Q: What surface does this nanobody cover on its target, a thioredoxin-like fold domain-containing protein from Aquificaceae?

Target: MVVELVESNFCPKCAAVKERVEKVAREMGVEVRLLDPIDDADRIVKLGILTSPAVVVNGKVKFAGVIPTEEKIRQAIEEELS

Starting binder: QVQLQESGGGLVQAGGSLKLSCTASGLTFSDYDMGWFRQIARKKREFVASIDDEGEYTNYLDSVKGRFIISRDDAKNTLYLQMNSLKPEDTAVYYCAAIPAGTVATGSEEEFYWGQGTQVTVSS

The predicted pose of the binder on its target:
Amino acid sequence: MVVELVESNFCPKCAAVKERVEKVAREMGVEVRLLDPIDDADRIVKLGILTSPAVVVNGKVKFAGVIPTEEKIRQAIEEELS
Amino acid sequence: QVQLQESGGGLVQAGGSLKLSCTASGLTFSDYDMGWFRQIARKKREFVASIDDEGEYTNYLDSVKGRFIISRDDAKNTLYLQMNSLKPEDTAVYYCAAIPAGTVATGSEEEFYWGQGTQVTVSS
Repeated sequence: MVVELVESNFCPKCAAVKERVEKVAREMGVEVRLLDPIDDADRIVKLGILTSPAVVVNGKVKFAGVIPTEEKIRQAIEEELS
Repeated sequence: QVQLQESGGGLVQAGGSLKLSCTASGLTFSDYDMGWFRQIARKKREFVASIDDEGEYTNYLDSVKGRFIISRDDAKNTLYLQMNSLKPEDTAVYYCAAIPAGTVATGSEEEFYWGQGTQVTVSS
């Protein structure tokens, strides 16, 4: 299972989301993959992602354009483990 | 018509400070993430700092972190960049940029509304 995070250098909220996602994923033993808007454009389009930051678990967009709490990130990952 | 107008550039000695302003019109300022880019002649524009539509989150180029402070005053439709401890390598044309909040930005210039730029020159 991989948690995917859409971010860019301009994105004001992305540093905060990245820090929280990486912390929760580390605690839960799951990998985080960063999606770059240029290099990963095809995947971002196929996922239907229009806003950043965006958090994807098991190919499902869980959060977009918001900064979820650690609890919400944990719940989103747990939903996809079953 | 969206217009962004920078001001506050000029000549300053190394170690000095400048504060840039950018006044916006023709957009609903609170719907936009705002930022600053800079450009040295014949090079690509370089991201400097950004601030979200609510003014709560910021991001900075590593080389300016701790020296530059981005802020916004939505009542005045104005974006600011306080530049402290200026270095000769900060010499550039500084551009104000606006993009709808939350846009997945690749960094392409066509994604943003731009100002005309203001020259900052830092002498040694």

A: It covers the target's S8 to C11 loop, the helix beginning at P12, and loops around P37, S52 and I67. Numbering is sequential along each chain, not by an antibody scheme. All structures and outcomes here are a model's predictions, plausible but untested. Each step is compared with the baseline, the best design so far.

Q: Binder D33 in CDR1 touches target F10 and P12, and Y57 in CDR2 rests against target P12, K13, A16 and I67. Verdict on D33L with Y57N?

A: Predicted to be highly detrimental, with no reliable binding arrangement. Asparagine probably covers less helix than tyrosine, but either mutation could be responsible.

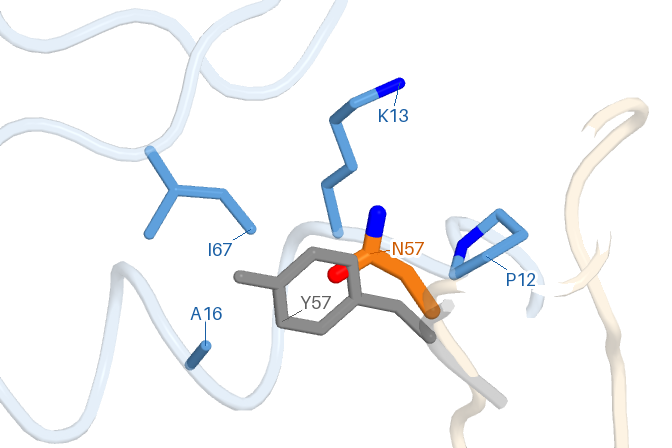
Y57N beside target P12, K13, A16 and I67, with the old side chain gray, the new orange and target residues blue. These views use one predicted model apiece and draw its polar contacts as dashes; the text goes by what most predictions agree on, which may be fewer bonds.

Q: Binder S50 in CDR2 touches target F10 and P12 and hydrogen-bonds to F10's backbone. Is the S50D variant predicted to bind more tightly or more loosely?

A: More loosely, in the model. Both contacts stay, but the bond goes, and binder D33 and F37 leave F10. New polar contacts elsewhere apparently cannot compensate.

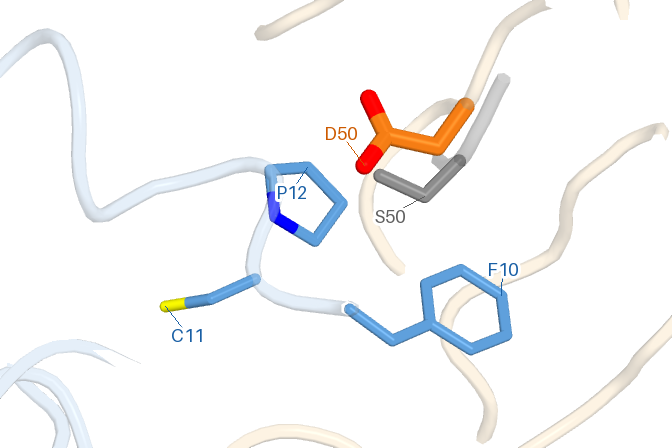
S50D beside target F10, C11 and P12.

Q: Binder N59 in CDR2 hydrogen-bonds to target N9's backbone, and G102 in CDR3 pairs backbones with target S52. Does N59W with G102Y at least match the baseline?

A: No, it is predicted to fall far short, and its placement is uncertain. Either large ring might crowd a close backbone contact.

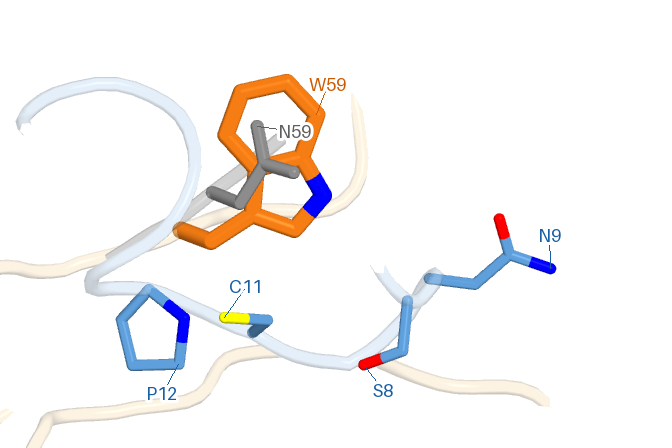
N59W beside target S8, N9, C11 and P12.

Q: Binder D33 touches target F10 and P12, and T103's backbone in CDR3 bonds to target S52. Is weaker binding expected from D33S with T103V?

A: Yes, it is predicted to be much weaker, with no dependable complex. Valine retains the backbone bonding groups, so the contacts offer no clear explanation.

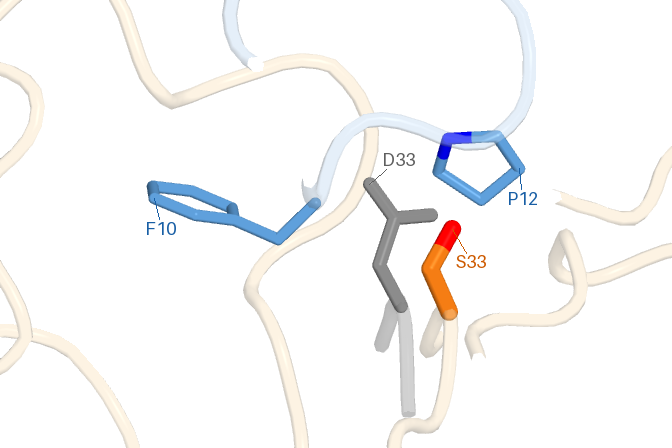
D33S beside target F10 and P12.

Q: In CDR3, binder V104 sits against target P37, L50, T51 and S52, and A105's backbone bonds to target S8. Verdict on V104I with A105P?

A: Beneficial, by prediction, and this becomes the baseline. I104 trades target L50 for I49, while P105 keeps the bond and touches S8 and F10. Binder S50 loses its bond to F10. Added nonpolar contact may explain the gain, though this step cannot divide the credit.

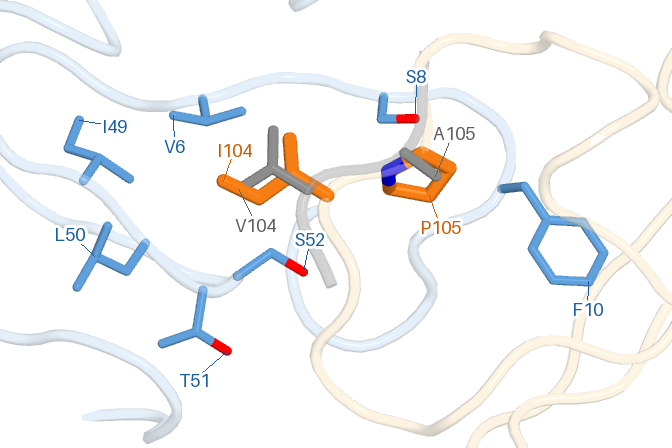
V104I and A105P beside target S8, F10, I49 and S52.

Q: Binder S50 now simply touches target F10 and P12, while P105 meets S8 and F10. Is predicted binding tighter or looser with S50D and the reversion P105A?

A: Tighter, in the model, so both carry forward. D50 keeps serine's contacts, and A105 gains a backbone bond to target N9, plausibly using the amide hydrogen that proline lacks. Only V104I separates this design from the earlier S50D variant, which was predicted to do worse, so isoleucine is favored alongside D50.

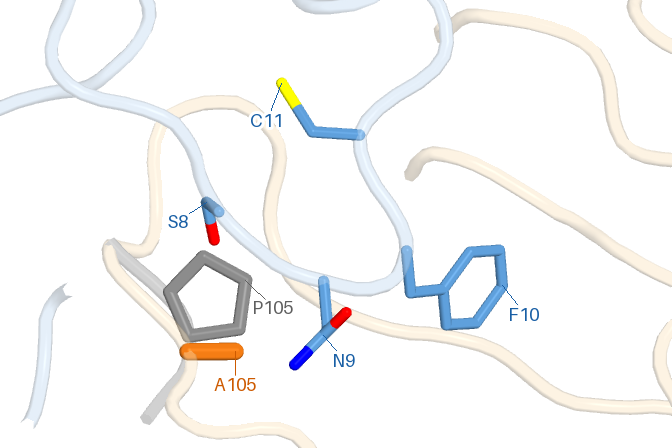
P105A beside target S8, N9, F10 and C11.

Q: Binder F112 in CDR3 lies against target F10. Does F112V clear the bar of this baseline?

A: No, it is predicted to fall short. Valine still touches F10, but backbone bonds from binder T103 to target S8 and from A105 to N9 disappear. It may be too short to support the loop.

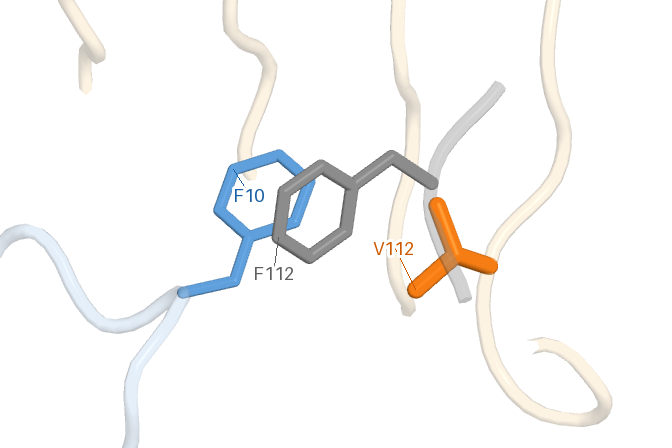
F112V beside target F10.

Q: Binder D52 in CDR2 touches target P12 and K13, while T106 in CDR3 touches target I38 and bonds through its backbone to N9. Is D52E with T106V expected to bind less well?

A: Yes, far weaker binding is predicted, with no trustworthy placement. A longer acid or a missing hydroxyl might disturb the fit.

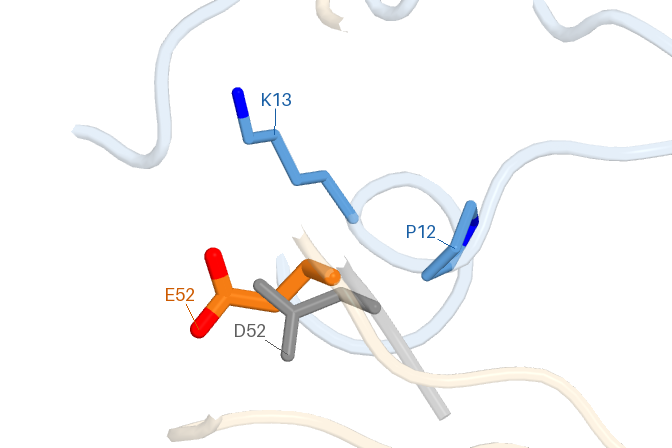
D52E beside target P12 and K13.

Q: Binder G102 bonds to target S52, and T106 meets target N9 and I38. Verdict on G102R with T106N?

A: Highly detrimental, in prediction, leaving the arrangement unresolved. Arginine may not fit where glycine approaches so closely, though asparagine could also contribute.

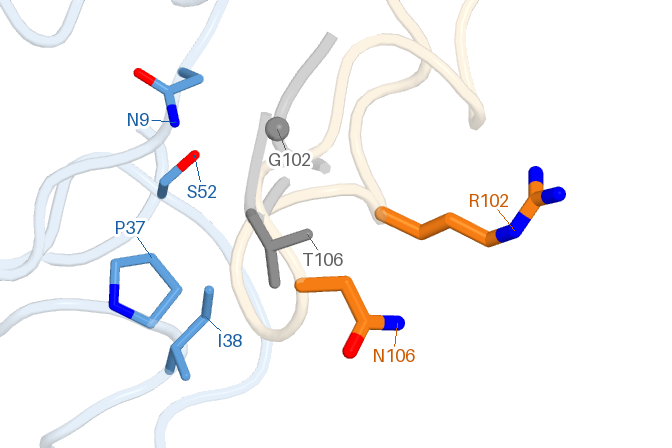
G102R and T106N, overlaid on the baseline's pose, near target N9, P37, I38 and S52.

Q: Binder D33 touches target P12, while Y57 touches target A16 and I67 and hydrogen-bonds to R20. Is the modelled binding tighter or looser with D33P and Y57Q?

A: Much looser, by prediction, with no convincing complex. Proline could distort CDR1, and glutamine lacks tyrosine's flat face.

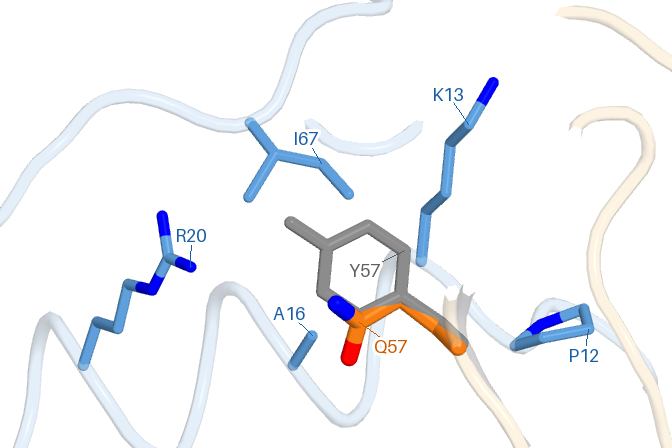
Y57Q, overlaid on the baseline's pose, near target A16, R20 and I67.

Q: Binder A98 in CDR3 only grazes target F10, and T103's backbone bonds to target S8 and S52. Does A98L with T103I hold up to the baseline?

A: No, the model puts it far behind and cannot place it securely. The contacts don't say why; added bulk might reshape CDR3.

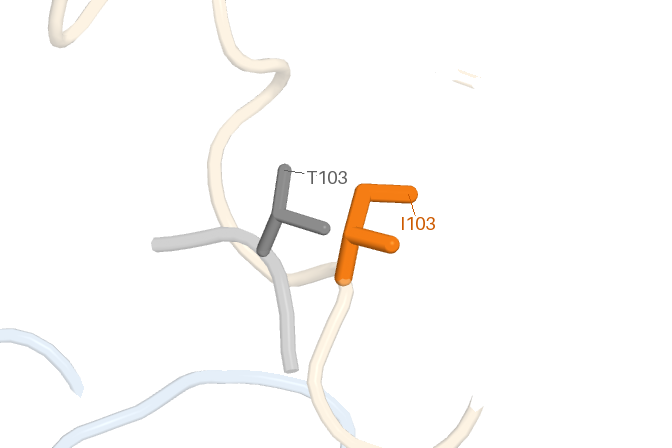
T103I, with no target residue close enough to be drawn.

Q: Binder Y57 meets target A16, R20 and I67, and A98 grazes F10. Would Y57D with A98L be expected to weaken binding?

A: Yes, a large loss is predicted, and no clear arrangement emerges. Aspartate might complement R20, but it cannot replace the ring's nonpolar surface. A98L remains a suspect too.

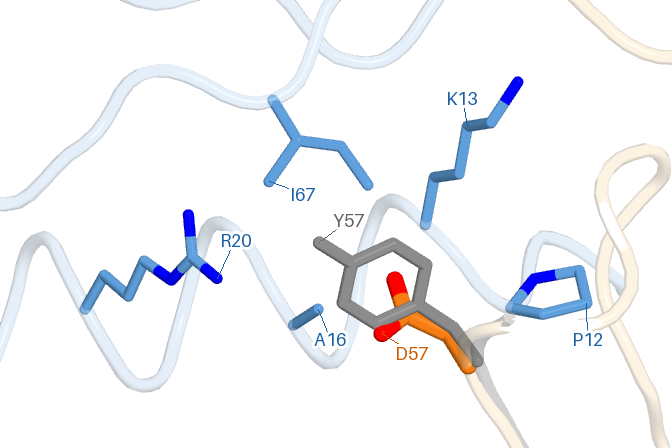
Y57D, overlaid on the baseline's pose, near target A16, R20 and I67.

Q: In CDR2, binder D52 touches target P12 and K13, and D53 forms a salt bridge with K13. Verdict on D52A with D53S?

A: Predicted to be very detrimental, with the binder's position in doubt. Removing both acids probably leaves the lysine without a charge partner.

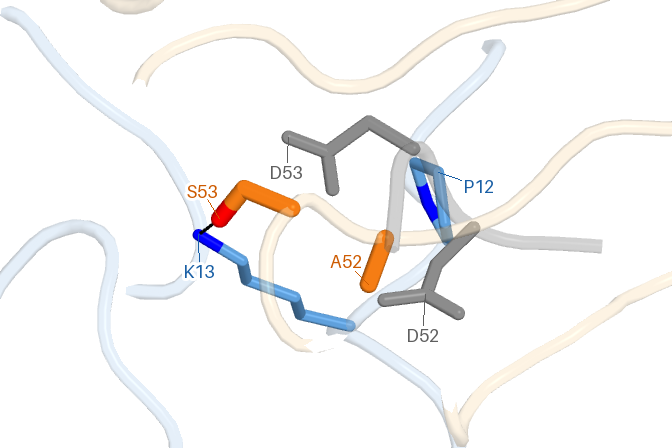
D52A and D53S beside target P12 and K13.

Q: Binder A105's backbone bonds to target S8 and N9. Is A105F predicted to tighten or loosen binding?

A: The model says it loosens it. The ring touches N9 and F10, but both bonds vanish, as does binder T103's bond to S8. Its bulk probably pushes the loops apart.

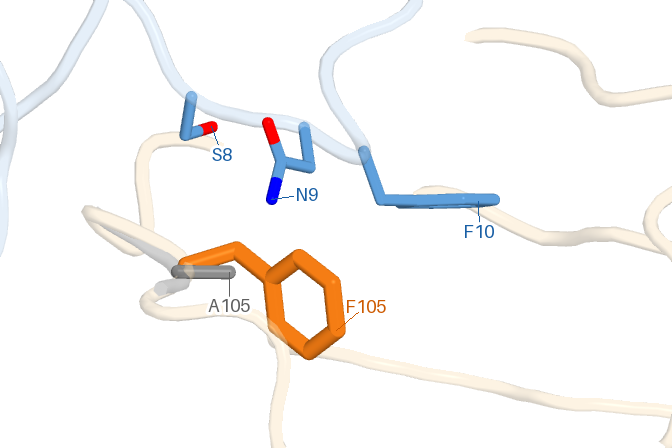
A105F beside target S8, N9 and F10.

Q: Binder F112 still lies against target F10. Is F112L at least as good as the baseline?

A: Yes, it is predicted to surpass it and becomes the baseline. Leucine keeps the F10 contact, while binder G102 and A105 gain bonds to target T51 and N9, respectively. Longer than valine and less bulky than phenylalanine, it may let CDR3 settle better.

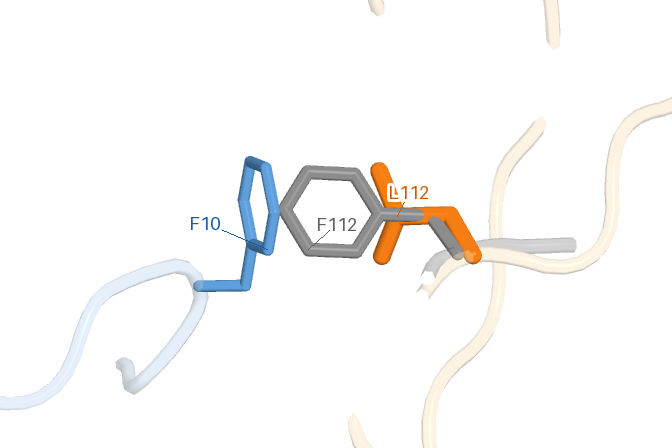
F112L beside target F10.

Q: Binder I104 nestles among target P37 and I49 to S52, and A105 bonds to S8 and N9. Is weaker binding predicted for I104E with A105M?

A: Yes, it is computed to be far weaker, with no credible placement. Burying a charge in that largely nonpolar patch is probably costly, and methionine may crowd the target's loop.

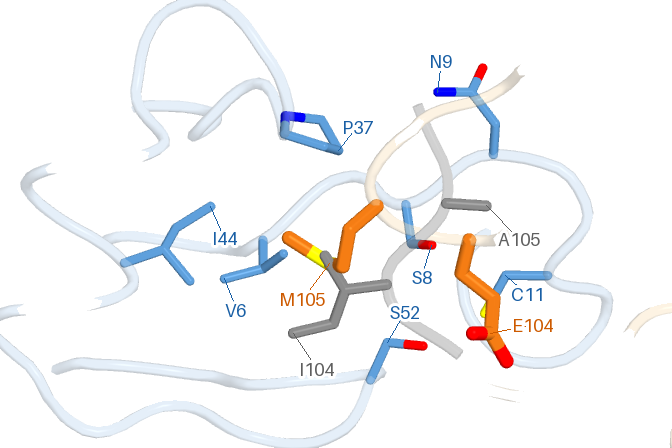
I104E and A105M, overlaid on the baseline's pose, near target S8, N9, P37 and S52.

Q: Which design is best overall?

A: The one carrying S50D, V104I and F112L. It is predicted to be far better than the start, with a confidently modelled interface.

Final binder: QVQLQESGGGLVQAGGSLKLSCTASGLTFSDYDMGWFRQIARKKREFVADIDDEGEYTNYLDSVKGRFIISRDDAKNTLYLQMNSLKPEDTAVYYCAAIPAGTIATGSEEELYWGQGTQVTVSS

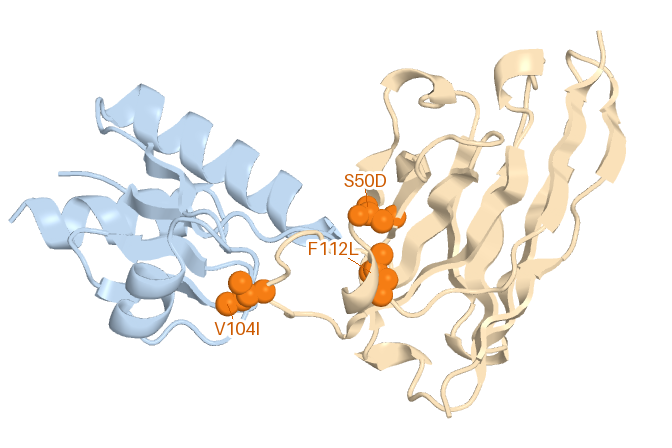
The final complex, with the target pale blue, the binder pale orange and side chains that differ from the start as orange spheres.

Q: What does this target want from a binder?

A: The predictions favor a CDR3 whose backbone, from G102 to T106, hydrogen-bonds to target S8, N9, T51 and S52. That stretch does best with isoleucine at binder 104, against target P37 and I49 to S52, and a small residue at 105. Target F10 sits among nonpolar binder residues F37, I99 and L112, with leucine preferred to phenylalanine or valine at 112. Along the helix, the best design keeps acidic D52 and D53 by target K13 and aromatic Y57 over A16 and I67. Aspartate at binder 50 depends on its context.

The predictions argue against a large ring at binder 105 and a short side chain at 112. They also caution against bulk at 59, 98 or 102, charge at 104, removing the acids facing K13, and replacing D33, Y57, T103 or T106, although those mutations come only in pairs, so their individual costs are uncertain.